Student: The site has a tryptophan in a loop, with three acidic residues right behind it. It belongs to our target, a protein containing the guanine nucleotide exchange domain of translation elongation factor EF1B beta/delta.

Target: RATLMTRLPSAKSRYVLPATPPATPNDASDEEDIDLFGSDDEAESAEVARIKEKRLAEYAAKKSKKPALIAKSSILLDVKPWDDETDMSKLEECVRSVSMDGLLWGQSKLVPVGYGIKKLQIGCVVEDDKVGTDMLEEAITAFEEYVQSVDVAAFNKI

Starting binder, an 85-residue minibinder: SEELIRRLEREIRELEELIKFFKRNMKKAKKRLRKLKAAGGDDEESEKKIERLEKRIKRYKKMIKKIKKDLDRVKRELARAKKNN

Backbone model:
């Protein structure tokens, strides 16, 4: 293996890079590289600390891991029209036309909210890492002629 | 009679929430209307959007007035129920 003066330091000032590693004048010494970083007492203390930290991280990861490989959620949306004259049939058609990977529409119903206004209450199942509620809300409210607002009525992980 | 009071108090909260909903949506519609008018579009599509927004704002005002009337009625019923209790 070649003697790796990888770049390159030294006598050659040739490469005091703008952001060099700590460049004490003695830094180019090979003895400094072989330095007792690994002195037994210091190395054991640092190694014990790393092992303890690694154990805590492994324990936390194990506790947080679940066998469910695909996290899904059930979402119930309340979609409200502008007024009592809005065609709710076309409103639902618009909502169901929203399609994206990881989204599956479910059942729906019209729920009276009073004063002639009905809301569309529609369920869906989403894959958590693909579909968020903000994506659904944005896509649905894009139908400005029919949709005044969208609210999340319920949200449950499956 | 305590059940009546609870029902009336719940109805008042629901009516107040509905008023807030329509007021918030009316504010959004007015904001959109101002932006659309400021953009200065005078093509047919822009004019239709303006007309639709103006109609909706009127509709919201009517709904809010009607809901406030009902809210006042329910508040009077609650006051009566509390005096009888």
């Amino acid at each position: 293996r070649a003697t790796l003066m990888t770049r390159l330091p030294s006598a050659k000032s040739r490469y005091v890079l703008p952001a060099t590693p700590p460049a004490t004048p003695n830094d180019a010494s090979d003895e400094e590289d072989i330095d007792l970083f690994g002195s037994d007492d210091e190395a054991e203390s640092a190694e014990v600390a790393r092992i303890k930290e690694k154990r805590l991280a492994e324990y936390a990861a194990k506790k947080s891991k679940k066998p469910a490989l695909i996290a899904k959620s059930s979402i119930l949306l309340d979609v409200k029209p502008w007024d009592d004259e809005t065609d709710m049939s076309k409103l639902e058609e618009c909502v169901r036309s929203v399609s994206m990977d990881g989204l599956l529409w479910g059942q729906s119903k019209l729920v009276p909210v009073g004063y002639g206004i009905k809301k569309l209450q529609i369920g869906c199942v989403v894959e958590d890492d693909k579909v968020g509620t903000d994506m659904l809300e944005e896509a649905i409210t894009a139908f400005e002629e029919y949709v005044q607002s969208v609210d999340v009525a319920a949200f449950n992980k499956i | 009679s305590e059940e009546l009071i609870r029902r009336l108090e719940r109805e008042i909260r629901e009516l107040e929430e509905l008023i807030k909903f329509f007021k918030r949506n009316m504010k959004k519609a007015k904001k959109r209307l101002r932006k659309l008018k400021a953009a200065g579009g005078d093509d047919e599509e822009s004019e239709k959007k303006i007309e639709r927004l103006e109609k909706r704002i009127k509709r919201y005002k009517k709904m809010i007035k009607k809901i406030k009337k009902d809210l006042d009625r329910v508040k009077r019923e609650l006051a009566r129920a509390k005096k009888n209790n």

How does the binder meet that tryptophan?

Tutor: Bear in mind that all the structures and binding effects here are computed from models, not measured. The tryptophan is target W82, and R56 and Y60 on the binder's second helix lie against it. On the first helix, F22 touches target I117 and N25 hydrogen-bonds to target Q148. Binder L15, L18, K66, I67 and D70 surround target Y115.

Student: Do the mutations R56K+R59H make this a weaker binder in the predictions?

Tutor: No, a much stronger one. R56 gives up target W82 and the E145 backbone, and K56 forms salt bridges with target D83 and E85. H59 replaces a salt bridge to target D84 with a hydrogen bond and rests against E85. The pose shifts, bringing binder F21 onto W82 and moving Y60 from W82 to D83. A better fit to the acidic loop may explain the gain. This candidate becomes the best design so far, the base and benchmark for what follows.

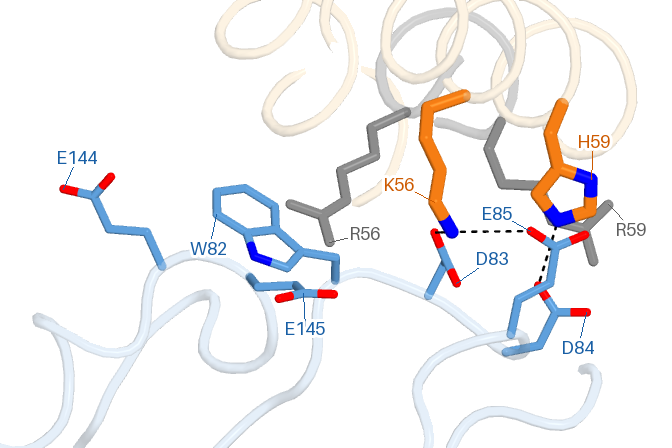
R56K+R59H near target W82, D83, D84 and E85, with old side chains gray, new ones orange and target residues blue. In every panel, a dashed line is a polar contact in that particular model; the discussion ignores those that don't recur across predictions.

Student: True or false: with E11M+K66M, the binder is no longer predicted to bind as well.

Tutor: False; it is expected to bind better, and both mutations stay. K66 has no stable contact in the shifted pose, whereas M66 lies against target Y115, plausibly because an uncharged, flexible chain suits an aromatic ring. Position 11 makes no lasting contact either way, so its share is unknown.

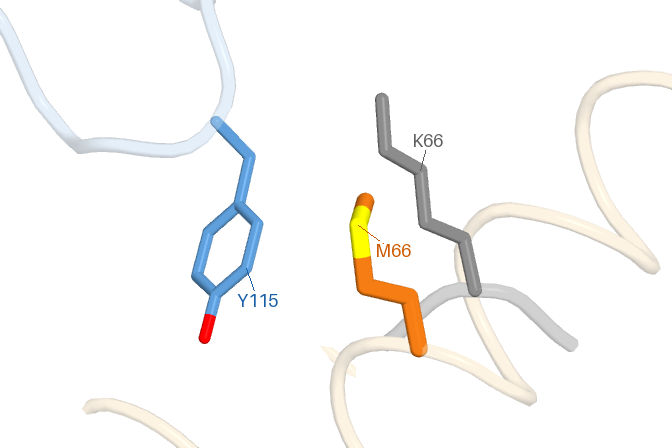
K66M beside target Y115.

Student: Would F21K+Y60F disrupt predicted binding?

Tutor: Yes, severely, and no reliable pose emerges. Binder F21 sits against target W82 and Q148, while Y60 hydrogen-bonds to D83. Lysine puts a charge in place of a ring, and phenylalanine lacks tyrosine's hydroxyl. Either could be responsible, and neither is kept.

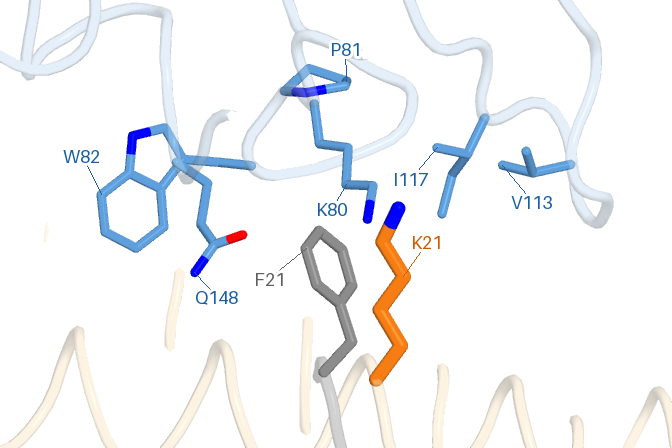
F21K with target W82, I117 and Q148.

Student: Does R7E+E14F render the binder less effective in the model?

Tutor: No, more effective, so this is now the best design so far. Binder E14 has no steady partner, but F14 reaches target V113 and Y115, probably extending the nonpolar contact there. Binder position 7 stays clear of the target before and after, though its charge reversal could contribute.

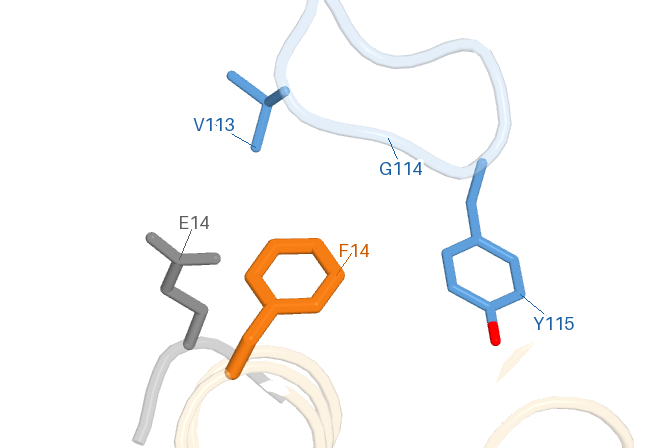
E14F with target V113, G114 and Y115.

Student: Should F21L+H59K+D70R be considered a predicted gain-of-binding variant?

Tutor: No, it loses heavily and has no dependable pose. It removes the ring beside target W82, the histidine bonded to target D84 and the aspartate bonded to target Y115. With all of them changed together, the blame cannot be divided.

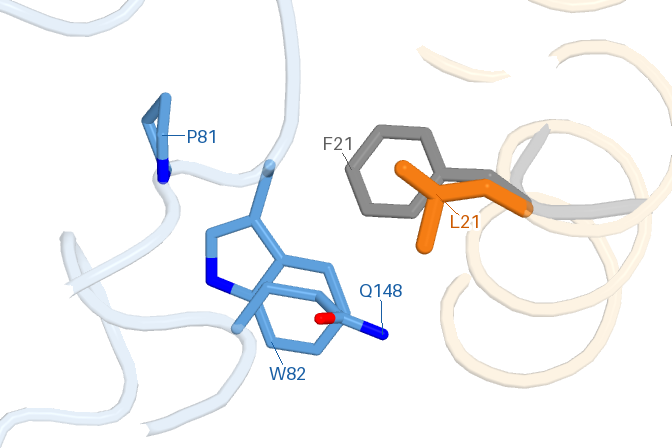
F21L laid onto the earlier design's pose, with target P81, W82 and Q148.

Student: Is F14V+L18K expected to make a weaker binder?

Tutor: Yes, far weaker, with no trustworthy placement. Binder F14 and L18 both touch target Y115. Valine has less reach and lysine brings a charge to a nonpolar contact, so both may uncover that patch.

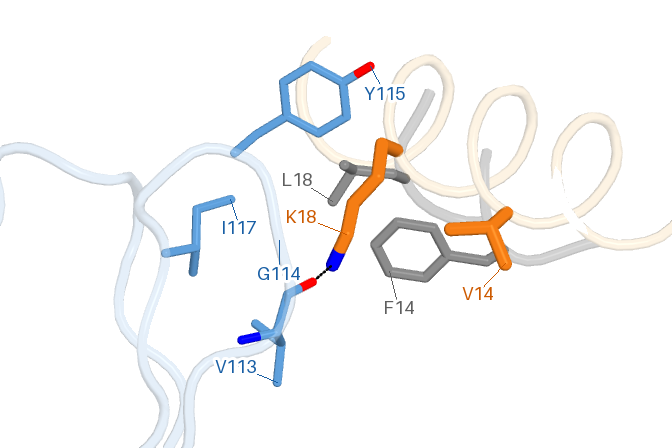
F14V+L18K with target V113, Y115 and I117.

Student: True or false: L15A+H59N binds less well in the predictions than the best design so far.

Tutor: True, much less well, and the model cannot settle on a pose. Alanine trims away most of the leucine that meets target Y115. Asparagine can hydrogen-bond, but may not match histidine's fit against target D84 and E85.

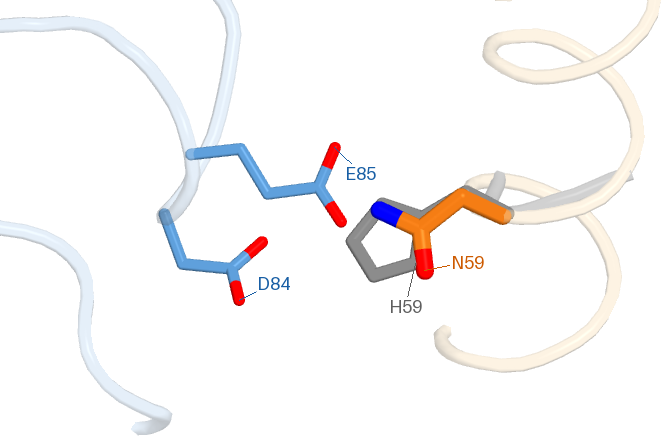
H59N placed on the earlier design's pose, beside target D84 and E85.

Student: Would N25F+R32Y+Y60H disrupt the modelled binding?

Tutor: Yes, badly, leaving no convincing pose. Binder N25 hydrogen-bonds to target Q148 and the W82 backbone, which a phenylalanine side chain cannot do. R32's contact with target W82 and Y60's bond to target D83 are also at stake, so the cause is uncertain.

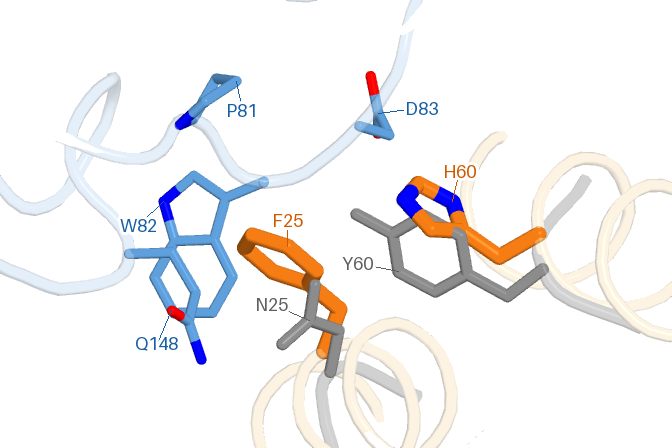
N25F+Y60H laid onto the earlier design's pose, with target W82, D83 and Q148.

Student: Does F21Y+E47R make the binder less effective, as computed?

Tutor: Yes, less effective. Y21 keeps F21's contact with target W82, trades Q148 for I117 and hydrogen-bonds to the P81 and W82 backbone. But the pose shifts, and binder K56 loses its salt bridge to target E85. Position 47 has no regular contact either way. The new hydrogen bonds may come at the expense of fit elsewhere.

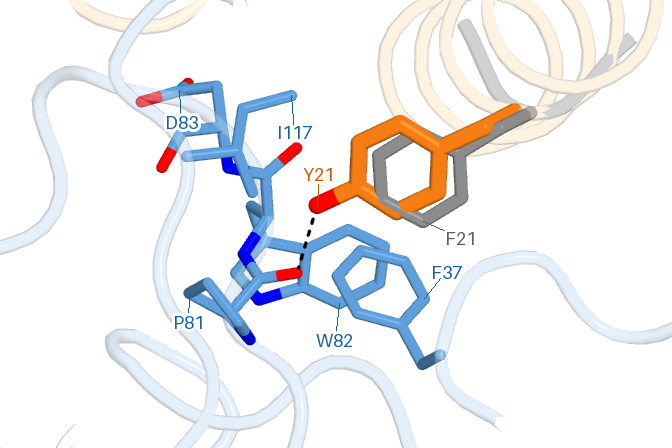
F21Y with target P81, W82 and I117, the old binder laid onto the new pose.

Student: Does F14M+H59N count as a predicted gain of binding?

Tutor: No, a large loss. M14 only grazes target V113, where F14 covers V113 and Y115. N59 lacks histidine's bond to target D84 and hardly reaches E85. The binder shifts, taking F21 off target W82 and K56 off E85. Both parts of the interface appear to loosen.

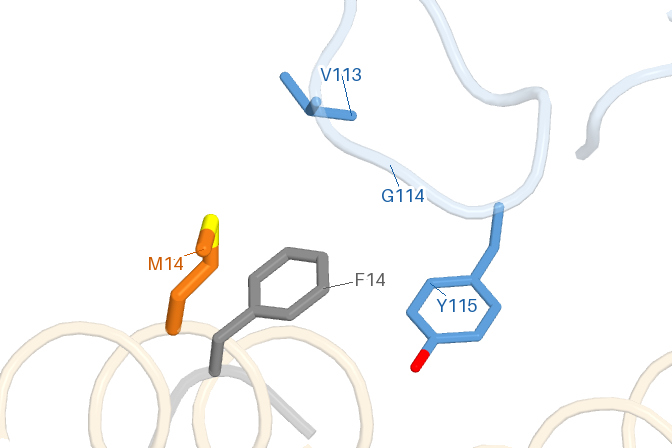
F14M near target V113, G114 and Y115.

Student: Does L18F+M63R weaken predicted binding?

Tutor: Yes, greatly. F18 spreads from target Y115 onto V113, G114 and I117, and R63 forms a salt bridge with target D84, which M63 only brushes. Those contacts alone don't explain the loss. Crowding is possible, since binder F14 leaves target Y115, F21 leaves Q148 and F22 leaves D83.

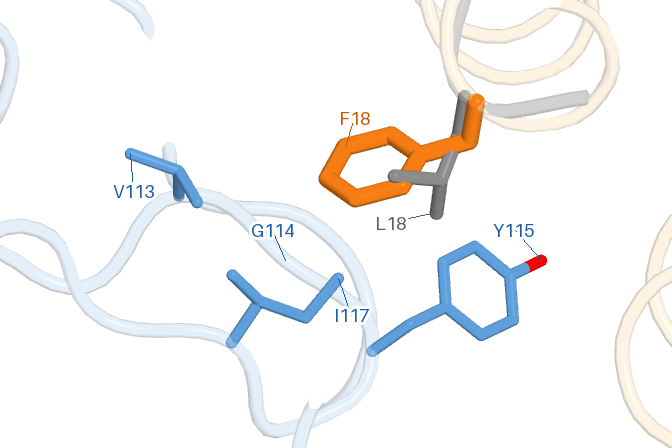
L18F with target V113, G114, Y115 and I117, the old binder laid onto the new pose.

Student: True or false: N25F+K56D+H59F falls short of the best design so far in predicted binding.

Tutor: True, far short, with no credible pose. D56 puts a negative charge where lysine pairs with target D83 and E85, which should be repulsive. The phenylalanines also remove the side-chain hydrogen bonds of binder N25 and H59.

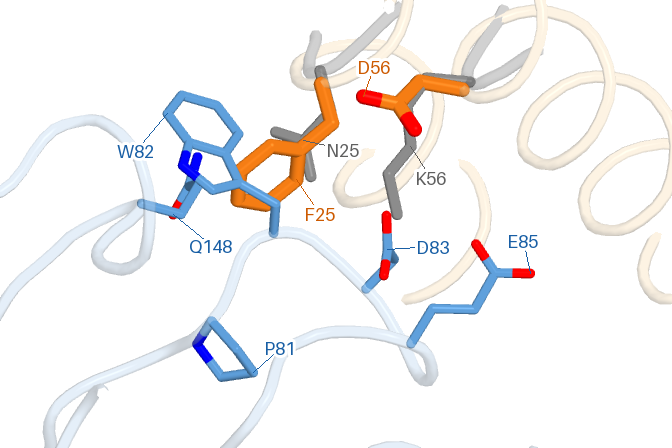
N25F+K56D laid onto the earlier design's pose, with target W82, D83, E85 and Q148.

Student: Would H59R+I67F+R80E be expected to disrupt binding?

Tutor: Yes, drastically, and its placement is unresolved. Arginine replaces the histidine at target D84 and E85, and a bulky ring replaces the isoleucine against target Y115, perhaps crowding it. Binder R80 has no steady contact to lose. No single culprit can be named.

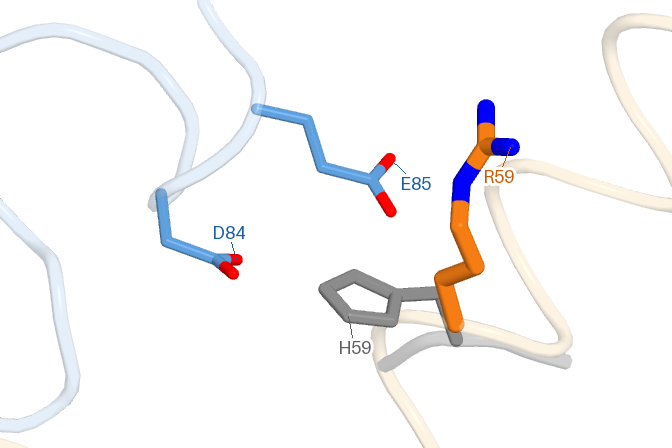
H59R placed on the earlier design's pose, beside target D84 and E85.

Student: Does N25I+D70E render the modelled binder less effective?

Tutor: Yes, far less, and no firm pose appears. Isoleucine cannot make N25's side-chain bonds to target W82 and Q148. Glutamate keeps D70's charge but is longer, which may spoil the hydrogen bond to target Y115.

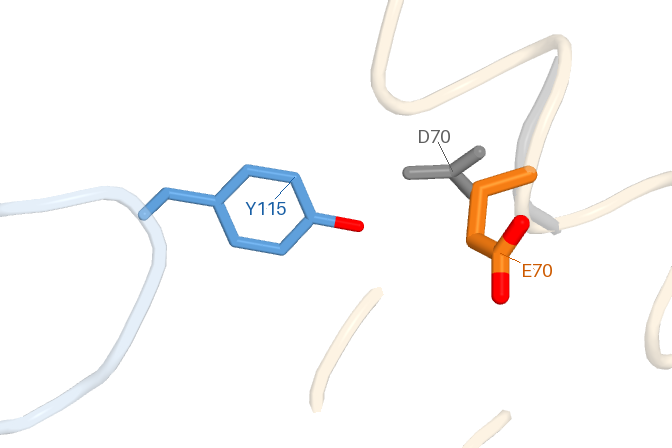
D70E laid onto the earlier design's pose, beside target Y115.

Student: Should K28M+E44A+H59R be considered a gain-of-binding variant in the predictions?

Tutor: No, it loses binding. M28 touches target W82 just as K28 does, and position 44 stays out of contact. R59 forms salt bridges with target D84 and E85, so arginine can fit here. However, binder K56 loses E85 and F14 trades target Y115 for L8. Perhaps the two positive side chains compete for E85.

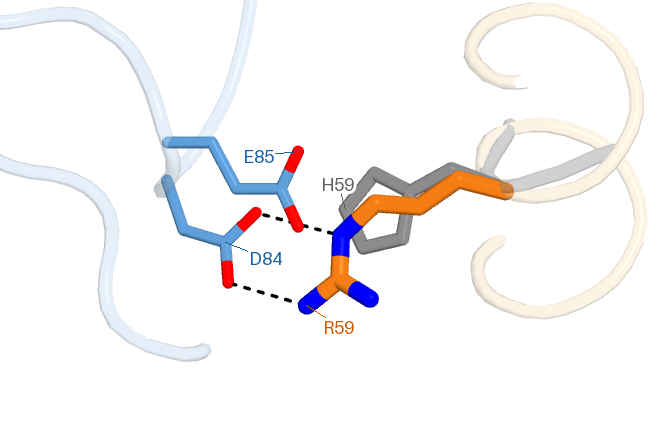
H59R with target D84 and E85, the old binder laid onto the new pose.

Student: Does F14L+R32K make for a weaker binder in the model?

Tutor: No, binding is about unchanged, and the candidate is not adopted. L14 meets target L8 instead of V113 and Y115, and K32 lacks R32's contact with target W82. Binder M11 picks up target L4 and L8, and F21 picks up I117, which may compensate.

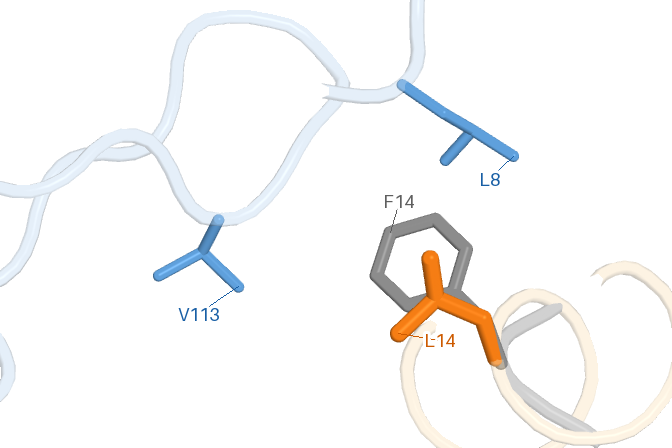
F14L with target L8 and V113, the old binder laid onto the new pose.

Student: True or false: with R52W+L53W+Y60W, predicted binding drops.

Tutor: False; it improves, making this the best design so far. Binder R52 and L53 have no stable contacts, but W52 lies against target E145 and W53 against W82 and E144. W60 retains a hydrogen bond to target D83 and adds contact with W82. Binder M11 and F14 also reach target L8. Broad rings probably cover the W82 region better, though no one tryptophan can take the credit.

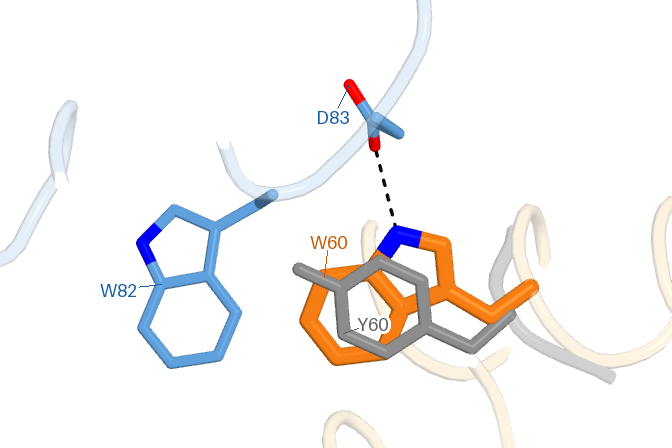
Y60W with target W82 and D83, the old binder laid onto the new pose.

Student: Would K20R+V74A+E77L disrupt binding in the predictions?

Tutor: No, binding looks about the same, and the mutations are not kept. A74 scarcely reaches target L4, which V74 rests on, and L77 gives up E77's salt bridge to target R1. Position 20 has no steady contact with either side chain. These outlying contacts seem to matter little.

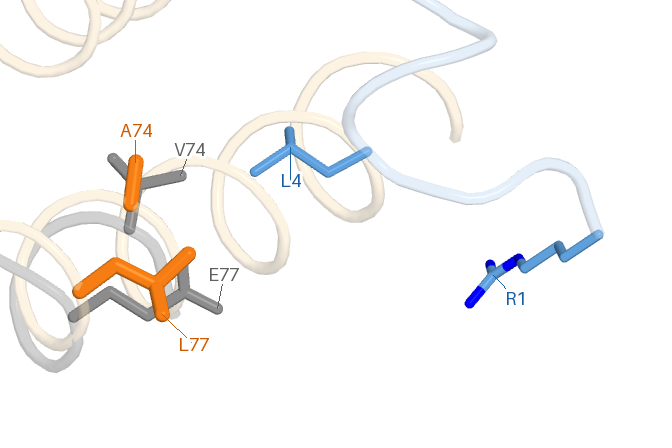
V74A+E77L with target R1 and L4.

Student: Which design comes out best overall?

Tutor: The one carrying R7E+E11M+E14F+R52W+L53W+R56K+R59H+Y60W+K66M. It is predicted to bind far better than the start, with a confidently modelled interface.

Final binder: SEELIRELERMIRFLEELIKFFKRNMKKAKKRLRKLKAAGGDDEESEKKIEWWEKKIKHWKKMIKMIKKDLDRVKRELARAKKNN

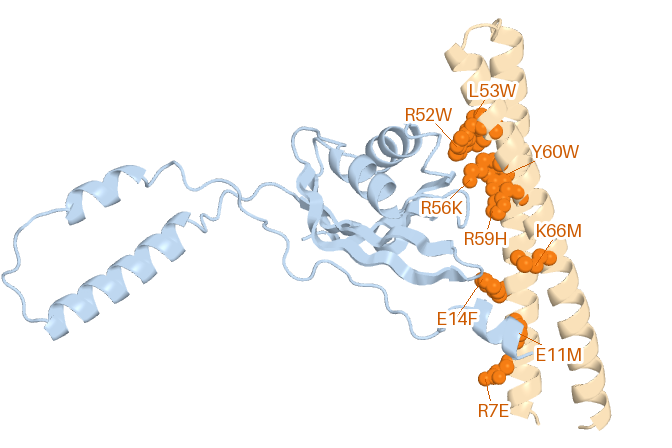
The whole final complex, with the target pale blue, the binder pale orange and side chains that differ from the start as orange spheres.

Student: So what does this target want from a binder?

Tutor: The predictions favor covering two patches. Around target W82, they favor aromatic rings at binder F21, W53 and W60, with W52 alongside and N25 hydrogen-bonding to the W82 backbone and Q148. Against the target's acidic D83, D84 and E85, they favor a positive K56 and a hydrogen-bonding H59.

Around target Y115, they favor nonpolar side chains at binder 14, 15, 18, 66 and 67, with D70 supplying a hydrogen bond. Leucine can stand in for F14 in at least one combination, and binder 74 and 77 look tolerant.

They disfavor candidates that put charge at binder 18 or 21, an acid at 56, a nonpolar residue at 25, less bulk at 15 or more at 18 or 67. These mutations all come in combinations, so each warning is an inference. Extra contacts are not enough in themselves, since several candidates gain them, displace existing ones and end up with weaker predicted binding.